# Shaping a minibinder against the ribonuclease P protein component

The binder covers a surface of the ribonuclease P protein component from Syntrophomonadaceae where hydrophobic strand residues lie beside a tyrosine-bearing helix, with lysines and arginines around them. This 67-residue minibinder meets that surface with its first and third helices.

Target sequence: MLNRMFRISKSKDYQHTYRNGLKIPGKYLIAYISANGMGKNRFGVVASKKVGNAVKRNKAKRRLRAIARESQGKLSQGHDIVMIARQSMVGADYNRIEKDFYTVMKKARLC

Starting binder: EEEEEEEDEIMFALGYLSFLIENNKLSARVRSIARGGRSKIEESNSYEVAMYYFDLALEAVEEEERQ

Computed backbone of the complex, before any changes:
Amino acid sequence: MLNRMFRISKSKDYQHTYRNGLKIPGKYLIAYISANGMGKNRFGVVASKKVGNAVKRNKAKRRLRAIARESQGKLSQGHDIVMIARQSMVGADYNRIEKDFYTVMKKARLC
Amino acid sequence: EEEEEEEDEIMFALGYLSFLIENNKLSARVRSIARGGRSKIEESNSYEVAMYYFDLALEAVEEEERQ
Repeated sequence: MLNRMFRISKSKDYQHTYRNGLKIPGKYLIAYISANGMGKNRFGVVASKKVGNAVKRNKAKRRLRAIARESQGKLSQGHDIVMIARQSMVGADYNRIEKDFYTVMKKARLC
Repeated sequence: EEEEEEEDEIMFALGYLSFLIENNKLSARVRSIARGGRSKIEESNSYEVAMYYFDLALEAVEEEERQ
């Protein structure tokens, strides 16, 4: 899905982002965004059980990871971006989720 | 591929619970749930255990925020 170089992989980095990051709720996702001191953006994606069963949660995660992958080159670099899929993603059109993602990123001043 | 993503999600859960444990604005109940969950995740290093306790902690926070 995402290249390992573009994934957040350490619990301390997730903790840092939650503690120090800008929390921006969207219609379909919630983002926490923090500067990371690197030359690239990194992403973390999770779906809670409110999204549904394992099939629905995996679909939501894959869609957010696909959107994150497609965003490379369209966002300012140097941020850790943690995304939590919301229940509203269930049954939602991919293009609307993608639009919401960019609305959230604009609020964070990454595009 | 899937195993790396699951490992990342375990780290996601540990980071979230650690954030809750240190957050003085949350109740002792929520922080206790987070501490217990972190212990269980560290003990098991299991994706399923991590997601269970992440969901449990997230629900506790949301219940507290609804007050």

Every structure and every effect on binding described here comes from computation, not experiment. Each round applies one or more swaps to the best design so far, and swap positions always refer to the binder.

## Round 1: Position 15

Introducing G to Q at position 15 lowers the binder's predicted affinity. The glycine, in helix 1, lightly brushes target S11, Y14, Q15 and Y18. The glutamine variant cannot be placed reliably on the target, perhaps because there is no room for its side chain. Glycine stays.

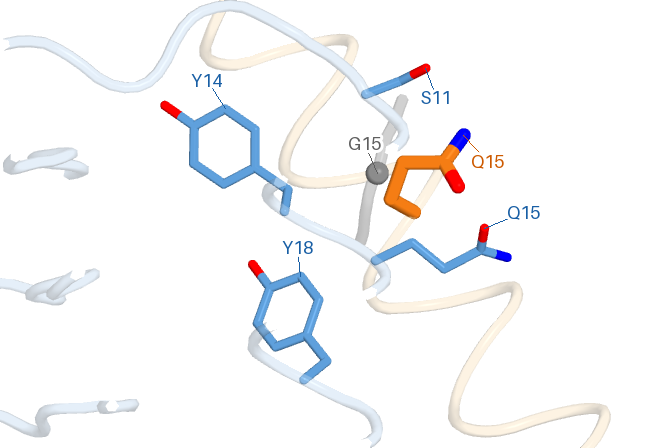
G to Q at position 15, with the old side chain in gray, the new one in orange and target S11, Y14, Q15 and Y18 in blue. Here and below, any dashes link polar atoms that lie close in one sampled model; the text counts only contacts that most of the models share.

## Round 2: Positions 16 and 19

When you swap Y to D at position 16 and F to I at position 19, predicted affinity falls sharply. Both original rings, in helix 1, rest against target Y18, and binder F19 also meets target R19. The variant has no dependable bound model and is dropped. Lost aromatic packing is a plausible cause, though neither swap can be blamed alone.

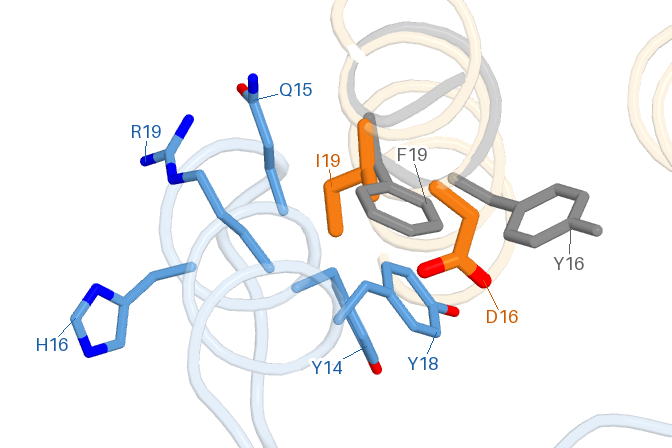
Y to D at position 16 and F to I at position 19, laid onto the earlier design's pose beside target Y18 and R19.

## Round 3: Positions 1 and 58

The variant with E to Q at position 1 and L to F at position 58 seems, in the model, to bind more strongly than the starting design. In helix 3, L58 only grazes target S48, whereas the larger F58 lies against target S48 and I84. Position 1, in a loop, makes only glancing contacts before and after. The ring's reach to a hydrophobic strand is the likelier explanation, but the swaps are not tested separately. Both are carried forward.

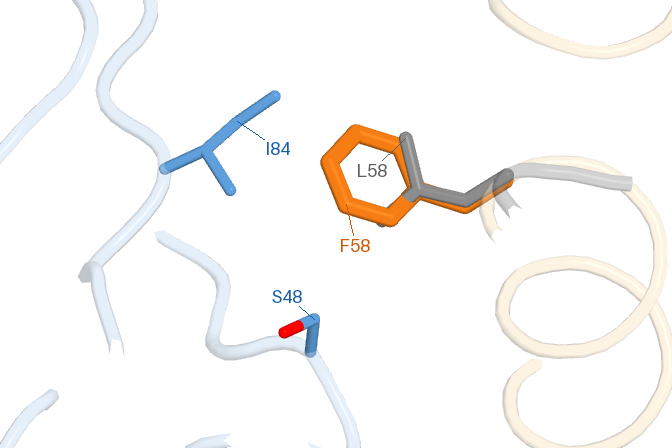
L to F at position 58, with target S48 and I84.

## Round 4: Position 11

Swapping M to Q at position 11 leaves an about equally good binder, by prediction. Both side chains fit against target S9, K10, S11 and Y14. Glutamine adds a hydrogen bond to the backbone of target S11, while binder E62 loses its salt bridge to target K50. With no net gain, methionine remains.

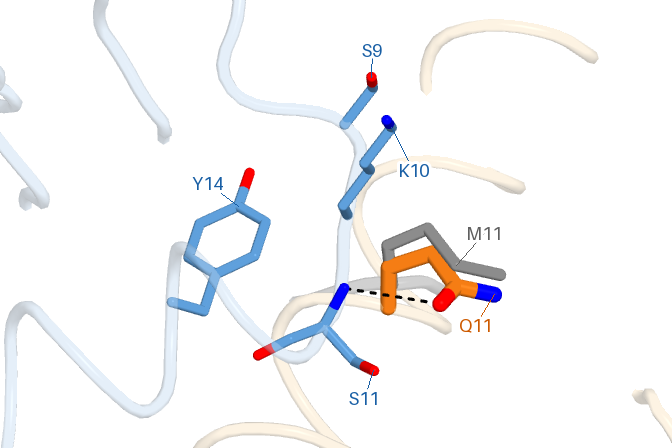
M to Q at position 11, with target S9, K10, S11 and Y14.

## Round 5: Position 59

Following E to D at position 59, the binder is expected to bind about as strongly as before. This helix 3 residue trades packing against target K50 for a salt bridge with it. Binder E48 also pairs with target K49, and binder D55 hydrogen-bonds to target S48. These polar contacts may add little because water competes for them, and the swap is not kept.

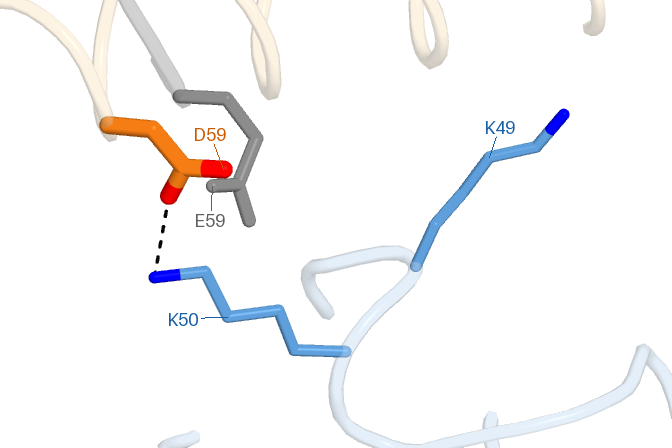
E to D at position 59, with target K49 and K50.

## Round 6: Position 15

Introducing G to N at position 15 greatly lowers predicted affinity. Glycine's close approach to target S11, Y14, Q15 and Y18 again gives way to an uncertain binding arrangement. Asparagine is shorter than glutamine but probably still crowds the target helix, and it is rejected.

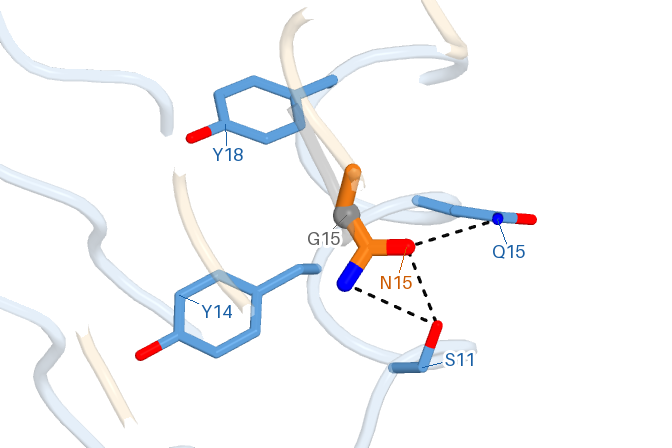
G to N at position 15, with target S11, Y14, Q15 and Y18.

## Round 7: Positions 9 and 22

When you swap E to N at position 9 and E to R at position 22, computed affinity falls. In helix 1, E9 leans on target V46 and forms salt bridges with target K61 and R65. Asparagine offers only hydrogen bonds, to target K61 and the backbone of V45. Binder E22 hydrogen-bonds to target Q15 and pairs with target R19, while arginine finds no lasting partner. Either loss of charge pairing could hurt on this basic surface, and both glutamates stay.

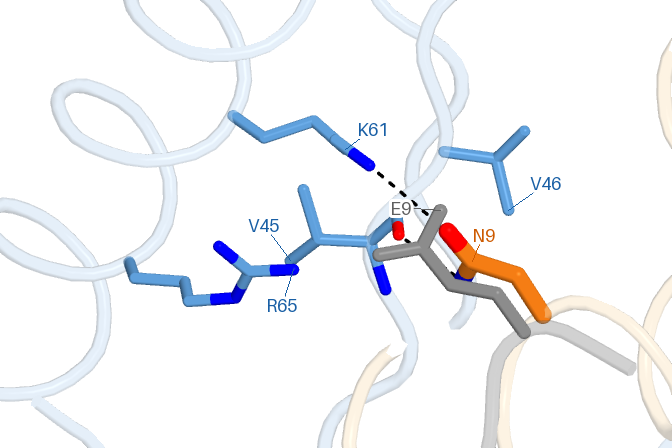
E to N at position 9, with target V45, V46, K61 and R65.

## Round 8: Positions 9 and 62

The variant with E to D at position 9 and E to L at position 62 is predicted to bind far less strongly than the best design so far. The shorter D9 keeps the salt bridge to target K61 but loses target R65 and V46. Binder L62 cannot pair with target K50. Because that bridge also vanishes without penalty in round 4, lost reach at position 9 is the likelier, though unproven, cause. Neither swap is kept.

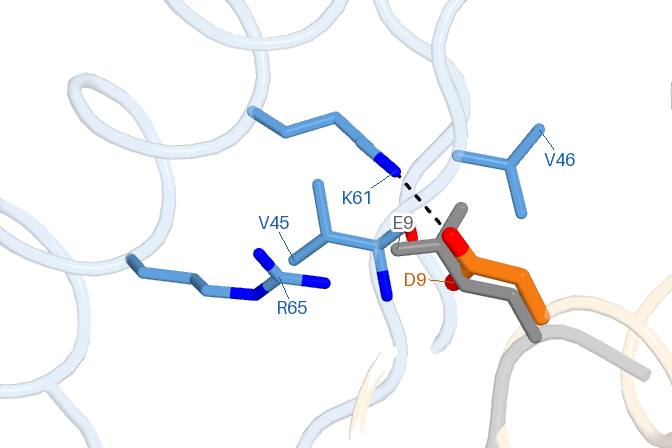
E to D at position 9, with target V45, V46, K61 and R65.

## Round 9: Position 15

Swapping G to A at position 15 leaves a much weaker binder in the model. The added methyl presses on target Y14 and Q15, which glycine only skims. Although helix 3 gains some contacts, binder D8, S18 and E62 lose theirs with target S9, Q15 and K50, respectively. Even a methyl appears to disturb how helix 1 sits, so glycine is retained.

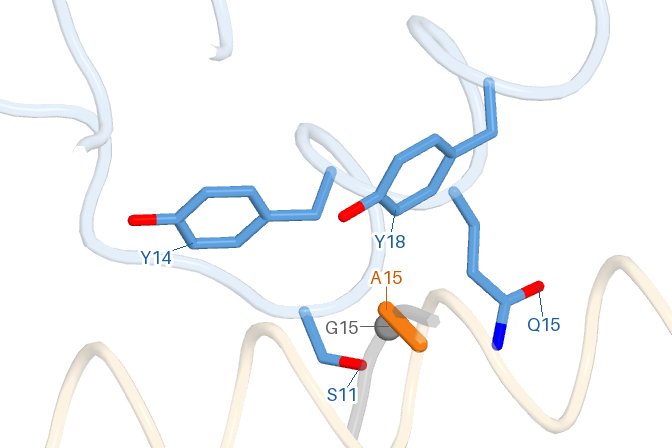
G to A at position 15, with target S11, Y14, Q15 and Y18.

## Round 10: Positions 4 and 5

Following E to N at position 4 and E to Q at position 5, predicted binding is about as strong as before. Position 4 gives up salt bridges to target R4 and R7. Position 5 replaces its salt bridge to target R65 with a hydrogen bond, still lies against it, and now meets target R7. Charge seems dispensable at this end of helix 1, but the pair is not adopted.

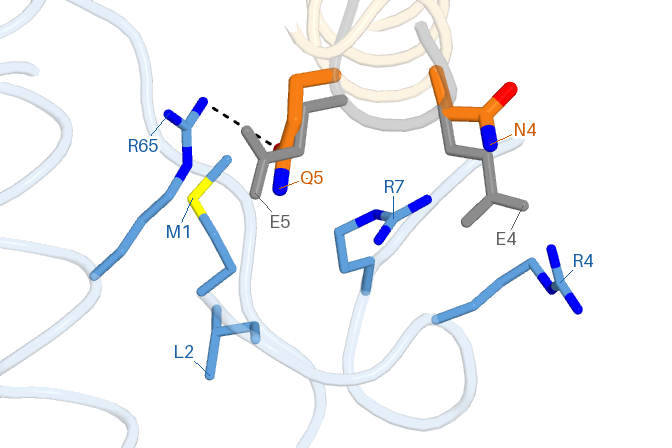
E to N at position 4 and E to Q at position 5, with target R4, R7 and R65.

## Round 11: Position 4

Introducing E to K at position 4 keeps predicted affinity roughly level. The salt bridges to target R4 and R7 disappear, leaving only faint contact with R7. Tolerance of a reversed charge suggests that these bridges contribute little. The design keeps E4.

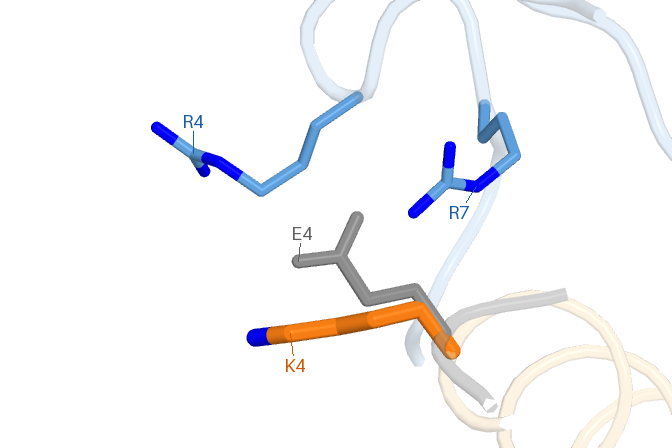
E to K at position 4, with target R4 and R7.

## Round 12: Position 55

When you swap D to V at position 55, modelled affinity falls steeply. In helix 3, D55 sits against target K49 and hydrogen-bonds to its backbone. Valine preserves the packing but cannot make that bond, probably leaving a backbone group without a partner. Binder F58 also loses contact with target I84, and the swap is discarded.

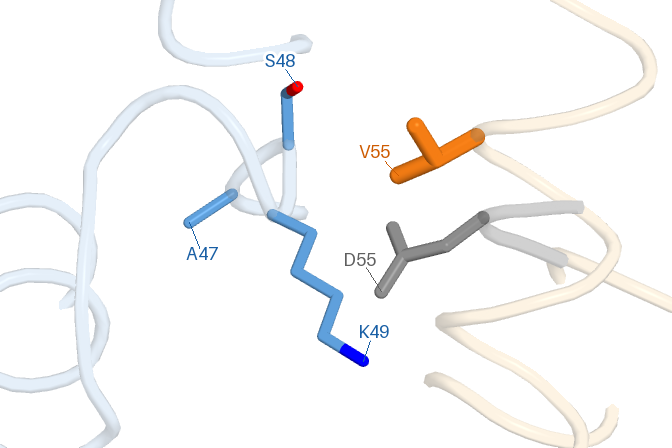
D to V at position 55, with target A47, S48 and K49.

## Round 13: Position 11

The variant with M to L at position 11 seems, by computation, to bind less strongly than the best design so far. Leucine meets the same target residues, S9, K10, S11 and Y14, so its own contacts do not explain the drop. Its branched shape may fit less easily than methionine or glutamine, and binder D8 does slip away from target S9. Methionine stays.

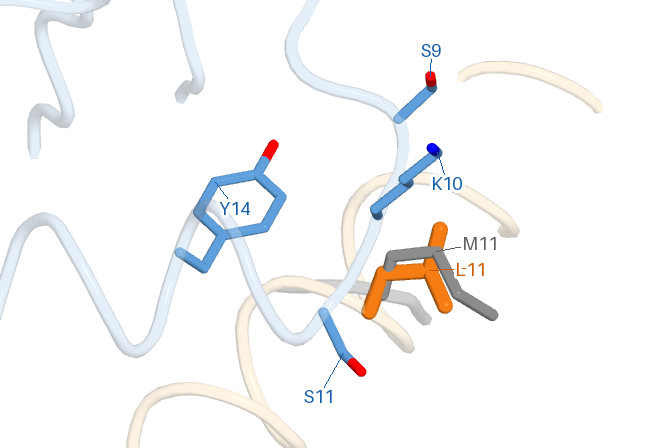
M to L at position 11, with target S9, K10, S11 and Y14.

## Round 14: Position 55

Swapping D to N at position 55 leaves predicted binding about the same. Asparagine retains both the packing against target K49 and the hydrogen bond to its backbone. Set beside valine, this suggests that the hydrogen bond matters more than the charge. The design continues with D55.

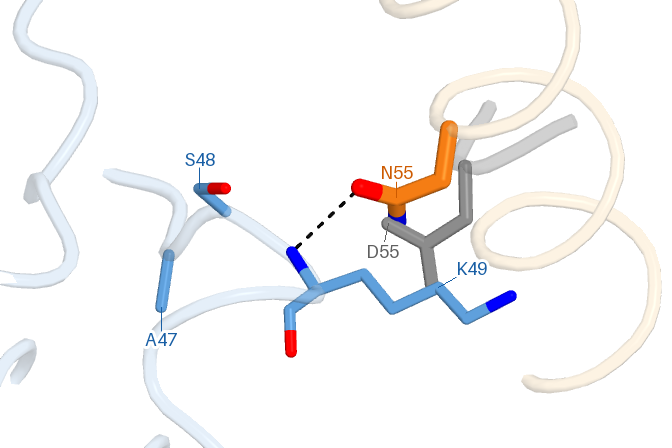
D to N at position 55, with target A47, S48 and K49.

## Round 15: Position 19

Following F to Y at position 19, the binder is predicted to bind more strongly. Tyrosine preserves the ring's packing against target Y18 and R19, and its hydroxyl may suit these partly polar surroundings. Binder E65 gains a salt bridge to target K23, but that also appears in unimproved variants, so the contacts leave the gain unexplained. The swap is carried forward.

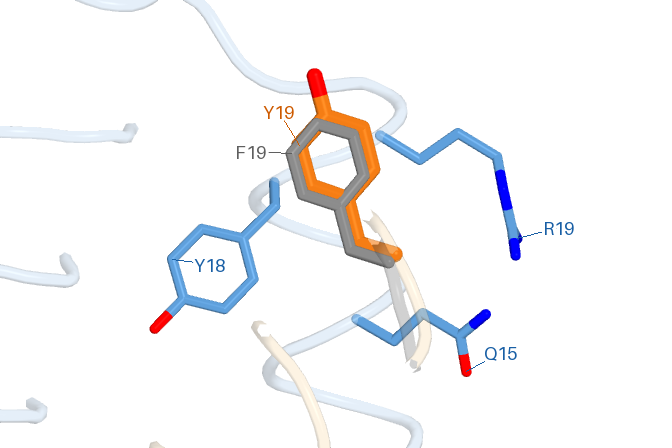
F to Y at position 19, with target Q15, Y18 and R19.

## Round 16: Position 12

Introducing F to N at position 12 greatly raises predicted affinity. In helix 1, F12 nestles among target Y14, Y18, V46, V82 and I84. Asparagine keeps only the tyrosine contacts and adds a hydrogen bond to target Y18, while binder E9 loses its packing on target V46. The new bond, or relief of crowding, may outweigh the lost hydrophobic contact, though the contacts hardly account for so large a gain. The swap is kept.

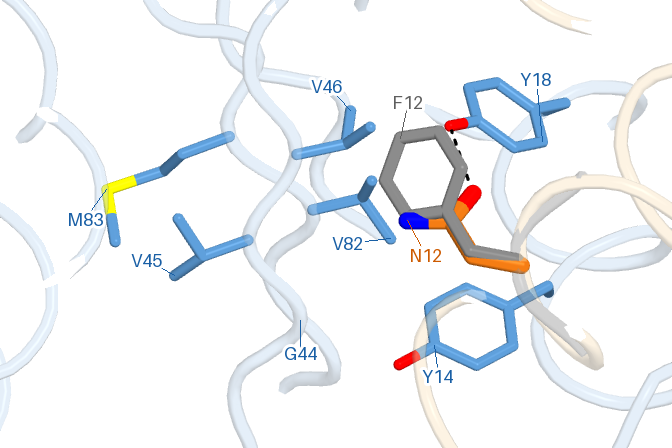
F to N at position 12, with target Y14, Y18, V46 and V82.

## What the target wants from a binder

The best design overall combines E to Q at position 1, F to N at position 12, F to Y at position 19 and L to F at position 58. Its interface is confidently modelled, and its predicted binding is far better than the starting design's.

Final binder: QEEEEEEDEIMNALGYLSYLIENNKLSARVRSIARGGRSKIEESNSYEVAMYYFDLAFEAVEEEERQ

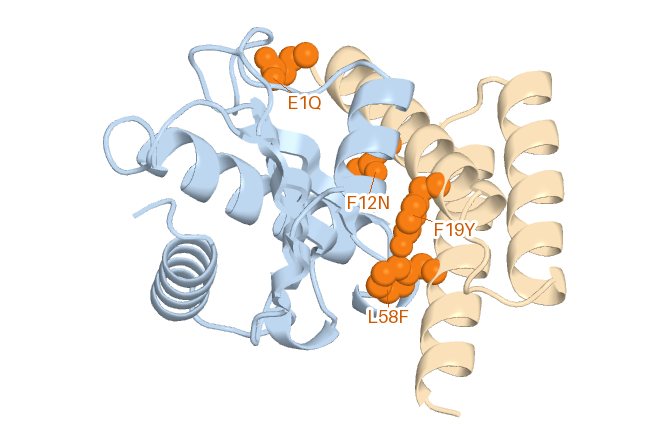
The final complex, with the target in pale blue, the binder in pale orange and side chains that differ from the start as orange spheres.

Along binder helix 1, the predictions favor glycine at 15, where the target helix comes close, asparagine at 12 to hydrogen-bond with target Y18, and tyrosine at 19 against target Y18 and R19. Position 11 suits an unbranched methionine or glutamine. Paired swaps give less direct support for tyrosine at 16 and for glutamates at 9 and 22, which face basic target residues. Charge at 4 and 5 appears to matter little.

Along helix 3, the predictions favor aspartate or asparagine at 55 to bond with the backbone of target K49, and probably phenylalanine at 58 to reach target I84. They argue against enlarging residue 15, placing leucine at 11 or valine at 55 and, more tentatively, shortening the glutamate at 9.